The starting design is a 112-residue nanobody that sits against a bacterial probable Fe(2+)-trafficking protein through all three CDR loops.

Target: MARMVHCVKLGREAEGLEKPPLKGEVGKRIFENVSKDAWRMWLEHSKMLINEYRLDLISEAGQRIWMTELDKYFFSGGTEAAQPPPDYVAPKDKQE

Starting nanobody: EVQLVESGGGLVQAGGSLRLSCVASGISIKNHDMAWYRQPPGNERDWVATIEDDDTEYADSVKGRFTVSRDNAKNTLYLQMNSLEPEDTATYYCWDYAFEIWGQGTLVTVSS

Numbering is sequential along each chain, not by an antibody scheme. In CDR1, Gly26 and Ile27 meet target Leu57. Asp33 and the CDR2 residues Glu52 and Asp53 form salt bridges in a target loop carrying Lys19 and Lys23. In CDR3, Tyr97 lies against target Lys19, Ala98 hydrogen-bonds to Trp39, Phe99 rests on Leu57 and Trp66, and Glu100 meets Arg40 and Leu43.

Every structure here is predicted, and every verdict on binding is computed from those structures, not measured. Each candidate makes swaps in the nanobody and is compared with the parent, the best design so far.

Q: What does G26V+S28F+Y97I+E100Y do?

A: It is predicted to bind much more weakly, and the model cannot place it reliably. The swaps remove Glu100's charge partnership with target Arg40 and alter residues beside target Leu57 and Lys19, but none can be blamed individually.

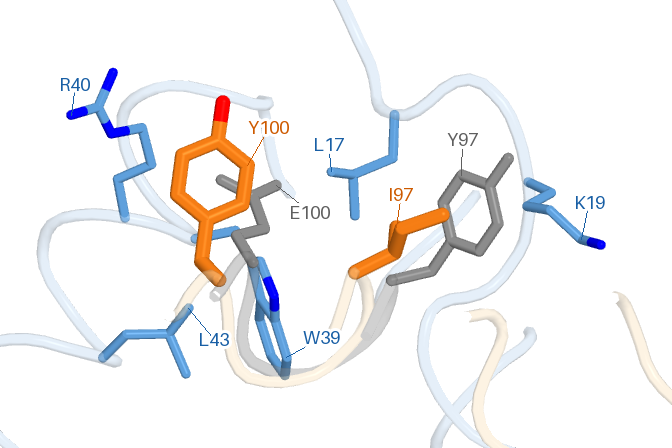
E100Y and Y97I near target Lys19, Arg40 and Leu43, with old side chains gray, new ones orange and target residues blue. Dashes in these pictures mark polar contacts in a single prediction; the text goes by what most predictions agree on, which may be fewer bonds.

Q: What about S28W alone?

A: It is predicted to be tolerated, with no clear gain, so the parent stays. Ser28 only grazes the target, whereas tryptophan covers target Leu57, Gln63 and Trp66. Nanobody Gly26 and Ile27 lose their hold on Leu57, which may cancel the benefit.

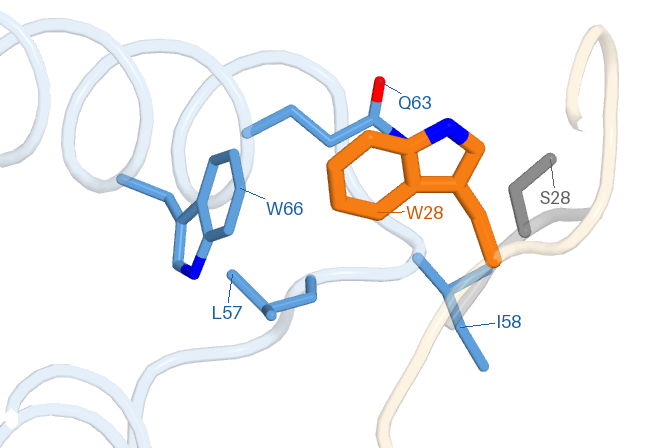
S28W with target Leu57, Ile58, Gln63 and Trp66.

Q: How does G26M+N31E+D53K+F99T fare?

A: It scores far below the parent, with no dependable pose. Position 53 turns positive beside target Lys23, and position 99 loses the ring that meets target Leu57 and Trp66. Either could hurt, though neither is isolated.

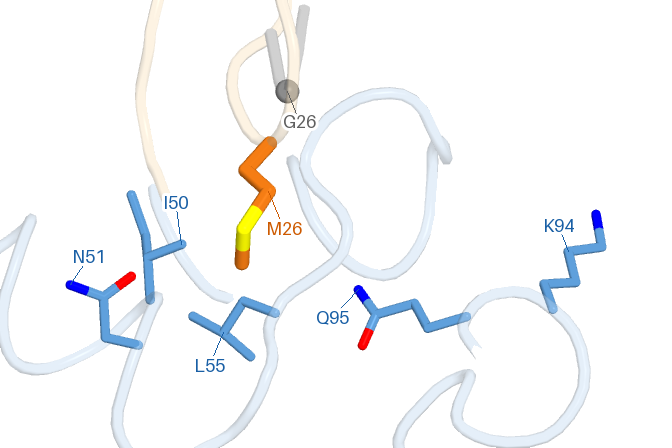
G26M with target Ile50, Asn51 and Leu55.

Q: What happens with D33F in CDR1?

A: It is predicted to bind more tightly and becomes the parent. Asp33's salt bridges to target Lys19 and Lys23 give way to contacts with Pro20, Leu22 and Lys23, plus a backbone hydrogen bond to Pro21. Nanobody Asn31 also gains hydrogen bonds to Lys23, while Glu52 loses its salt bridge. The loop's nonpolar surface seems to suit a ring better than a charge.

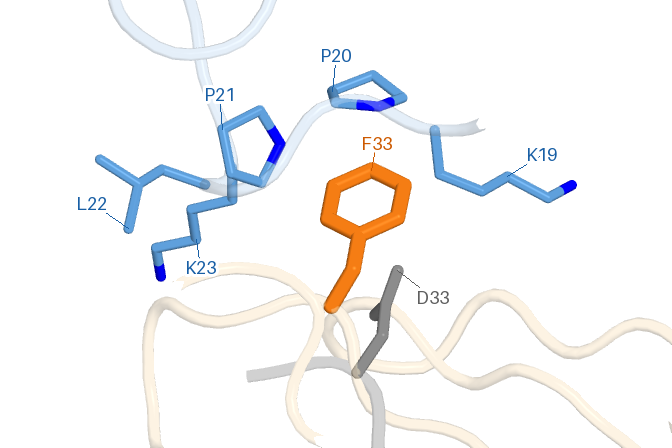
D33F with target Lys19 through Lys23.

Q: Where does H32R+F33I+T50G+A98V lead?

A: It is far less likely to bind, by the model, which finds no convincing placement. In the parent, His32 touches target Leu22, and Phe33 and Ala98 meet the same loop. Disturbing them together may spoil that fit.

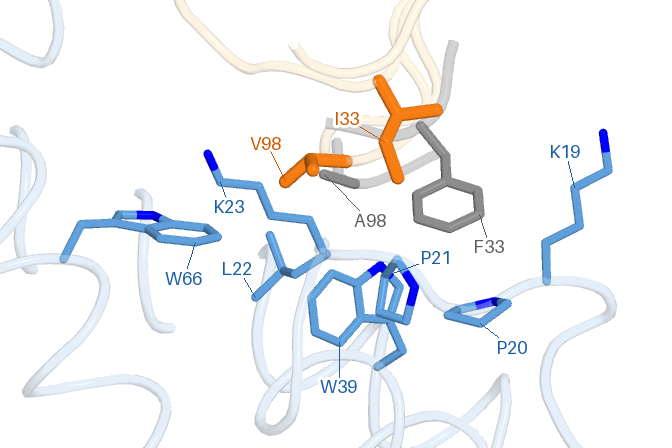
F33I and A98V with target Lys19 through Lys23, Trp39 and Trp66.

Q: What is the effect of I27L+S28W+E57K+A98T?

A: The set is predicted to be advantageous, and all four swaps carry forward. Trp28 covers target Leu57, Gln63 and Trp66, while Leu27 makes only light contact. Thr98 keeps the backbone bond to target Trp39 and adds a hydrogen bond to Pro21's backbone. Nanobody position 57 gives up its salt bridge to target Lys19, and Glu52 regains one. No single swap can take the credit.

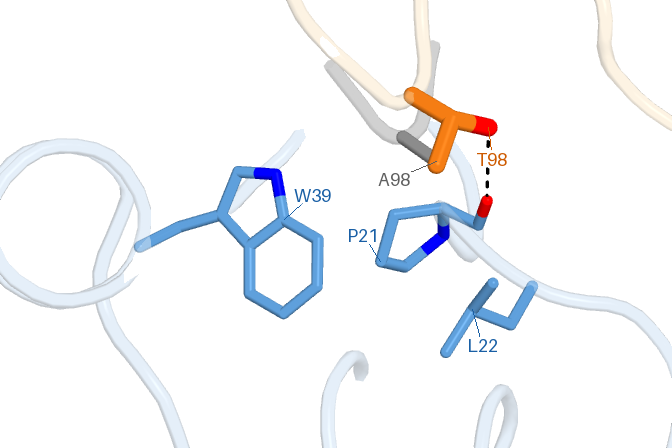
A98T with target Pro21, Leu22 and Trp39.

Q: What does an added hydroxyl, F99Y, do?

A: It is predicted to be severely damaging. Both rings lie against target Leu57 and Trp66, so the contacts do not explain the drop. The hydroxyl may be poorly accommodated in these nonpolar surroundings.

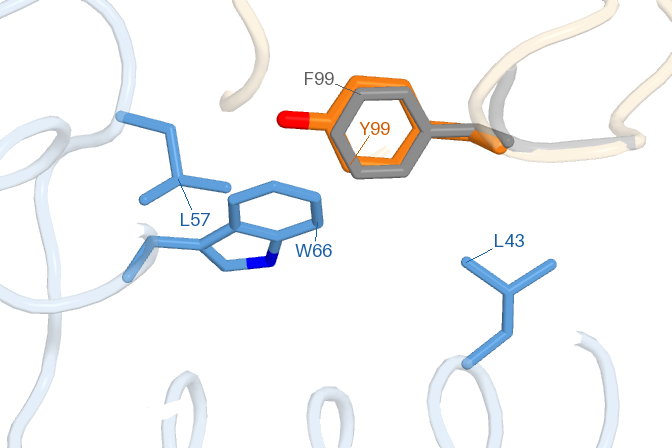
F99Y with target Leu43, Leu57 and Trp66.

Q: How does Y97W in CDR3 compare?

A: It scores below the parent. Tyr97 hydrogen-bonds to the backbone of target Glu18 and Lys19 and leans on Lys19 and Pro21. Tryptophan keeps Lys19 but trades Glu18 and Pro21 for Leu17 and Pro20, apparently a poorer fit.

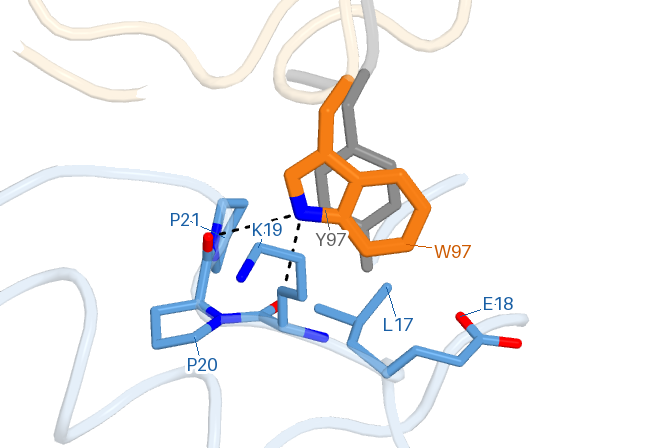
Y97W with target Leu17 through Pro21.

Q: And L27Y+N31Y+Y97W+E100Y?

A: It is predicted to destabilize the complex greatly, leaving the pose uncertain. It includes Y97W, already unfavorable alone, and replaces the nanobody's Asn31 and Glu100, which meet target Lys23 and Arg40 respectively. Their shares of the loss are unknown.

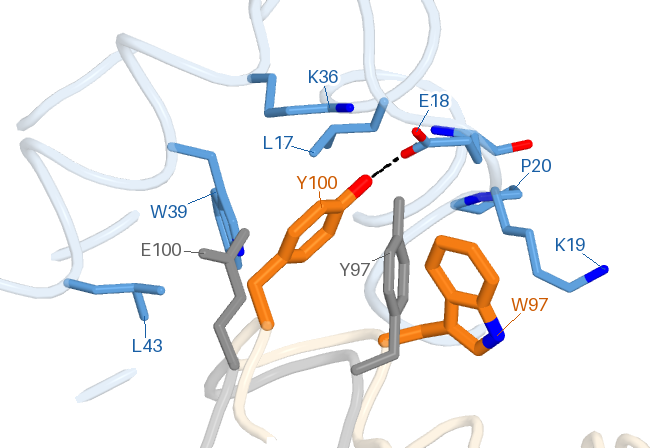
E100Y and Y97W with target Leu17 through Pro20, Trp39 and Leu43.

Q: What comes of W28H?

A: Predicted binding is much weaker. Histidine touches only target Ile58, giving up Leu57, Gln63 and Trp66, and nanobody Thr98 no longer rests on target Pro21. The smaller ring probably cannot span this patch.

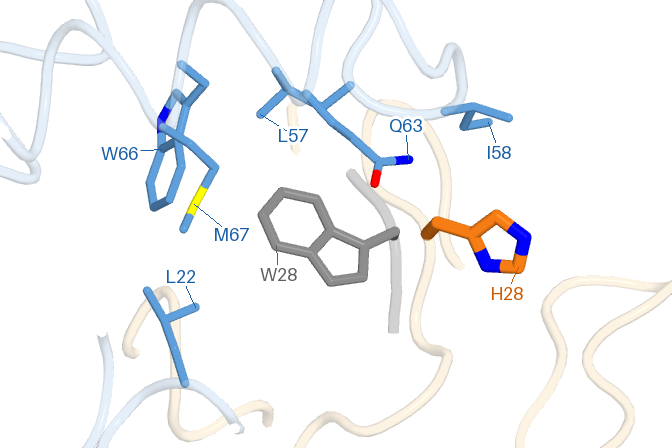
W28H with target Leu57, Ile58, Gln63 and Trp66.

Q: How does L27Y+W28H+E52S+Y97F turn out?

A: It scores far below the parent and has no trustworthy pose. W28H, very costly alone, could be enough. The candidate also removes Glu52's charge beside target Lys19 and the hydroxyl of nanobody Tyr97.

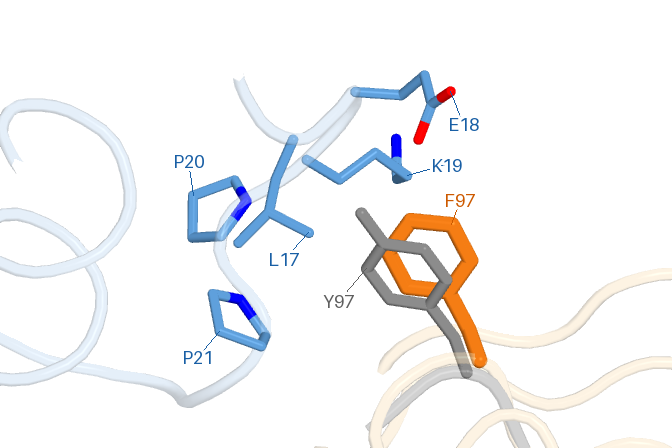
Y97F, laid onto the parent's pose, with target Leu17 through Pro21.

Q: What does T98F do in CDR3?

A: It makes binding far less likely, by the model, and no reliable complex emerges. Thr98 sits between target Pro21 and Trp39, hydrogen-bonding to both. Since alanine also fits here, the ring's bulk is the likely problem.

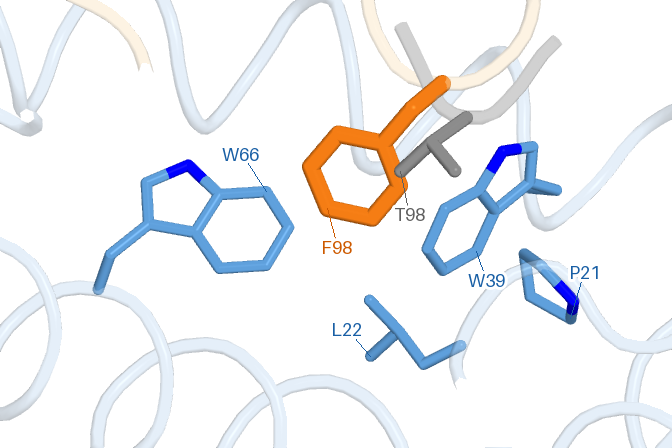
T98F with target Pro21, Leu22, Trp39 and Trp66.

Q: What about L27N in CDR1?

A: It is predicted to be highly damaging, with no well-defined pose. Leu27 only brushes target Leu57 and Ile58, so contacts explain little. A hydrophobic residue here may help hold CDR1 in shape.

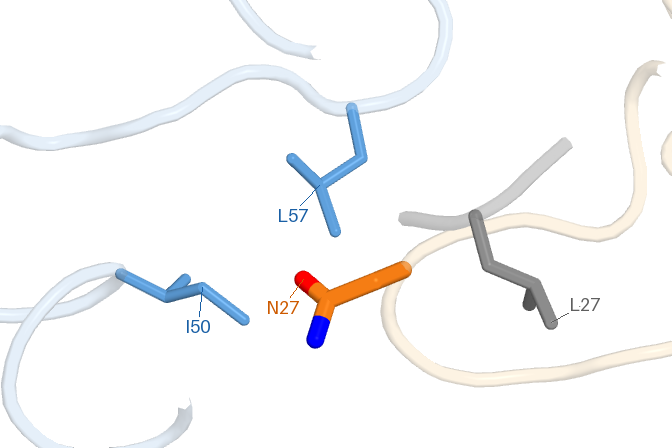
L27N with target Ile50 and Leu57.

Q: And next door, G26N?

A: It is predicted to stabilize the complex and becomes the parent. Gly26 makes only glancing contact with target Leu57 and Ile58. Asparagine hydrogen-bonds to the backbone of target Leu55 and Leu57, plausibly anchoring this end of CDR1.

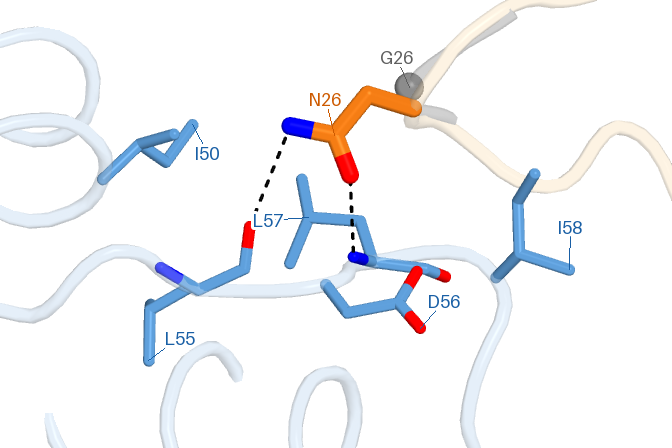
G26N with target Ile50 and Leu55 through Ile58.

Q: How does W28L fare?

A: It is predicted to bind much more weakly. Like histidine, leucine reaches only target Ile58 in place of Leu57, Gln63 and Trp66, and nanobody Thr98 again slips off target Pro21. Hydrophobicity without tryptophan's breadth seems insufficient.

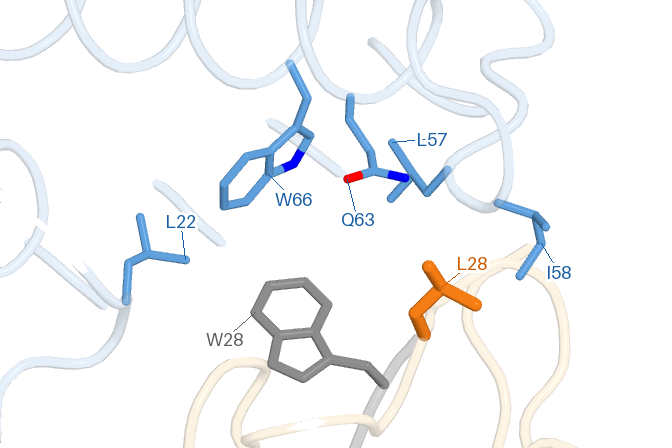
W28L with target Leu57, Ile58, Gln63 and Trp66.

Q: What does a negative charge, Y97D, bring?

A: It scores below the parent. Aspartate forms a salt bridge with target Lys19 but loses tyrosine's backbone hydrogen bonds and Pro21 contact. Nanobody Glu52 loses its own bridge to Lys19, suggesting that the two acids compete.

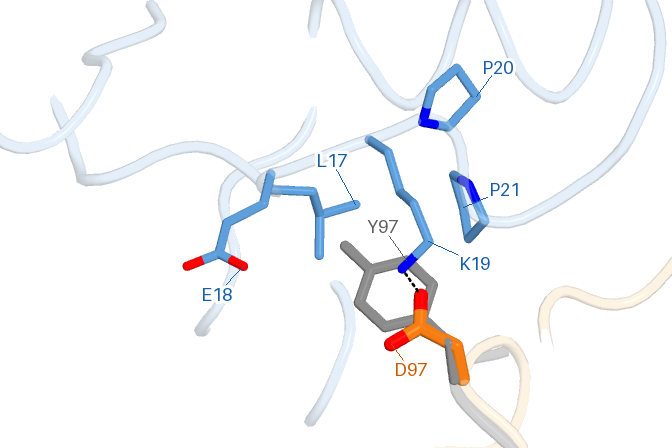
Y97D with target Leu17 through Pro21.

Q: And the uncharged counterpart, Y97N?

A: It scores about level with the parent, which stays. Asparagine merely skims target Lys19, Pro20 and Pro21, so tyrosine's contacts appear dispensable. The trouble with tryptophan and aspartate may therefore be their bulk and charge, respectively.

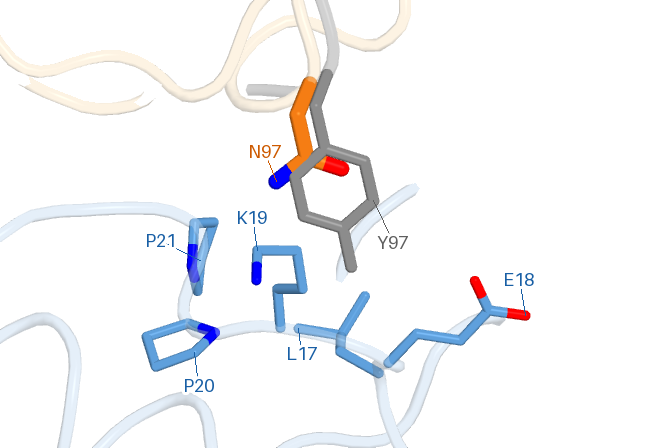
Y97N with target Leu17 through Pro21.

The best design overall carries G26N+I27L+S28W+D33F+E57K+A98T. It is predicted to bind much more tightly than the start, and its interface is modelled with confidence.

Final nanobody: EVQLVESGGGLVQAGGSLRLSCVASNLWIKNHFMAWYRQPPGNERDWVATIEDDDTKYADSVKGRFTVSRDNAKNTLYLQMNSLEPEDTATYYCWDYTFEIWGQGTLVTVSS

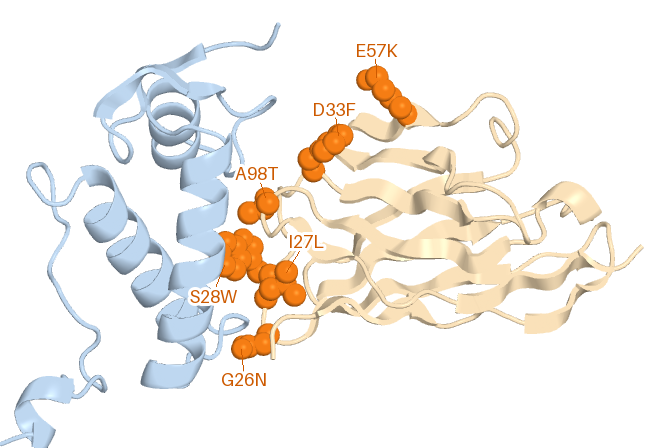
The final complex, with the target pale blue, the nanobody pale orange and the changed side chains as orange spheres.

For this target, the predictions favor covering the Leu57 and Trp66 patch with nanobody Trp28 and Phe99, flanked by Asn26 for backbone hydrogen bonds and a hydrophobic residue at 27. Along the target loop from Lys19 to Lys23, they favor phenylalanine over aspartate at 33, though in the final model that ring rests on Lys19 alone. They also favor a small residue such as threonine at 98, and tyrosine or asparagine at 97. Glu52, Asp53 and Glu100 pair with target Lys19, Lys23 and Arg40, although none is tested alone.

The predictions argue against histidine or leucine at 28, asparagine at 27, a bulky ring at 98, a hydroxyl on the ring at 99, and tryptophan or aspartate at 97.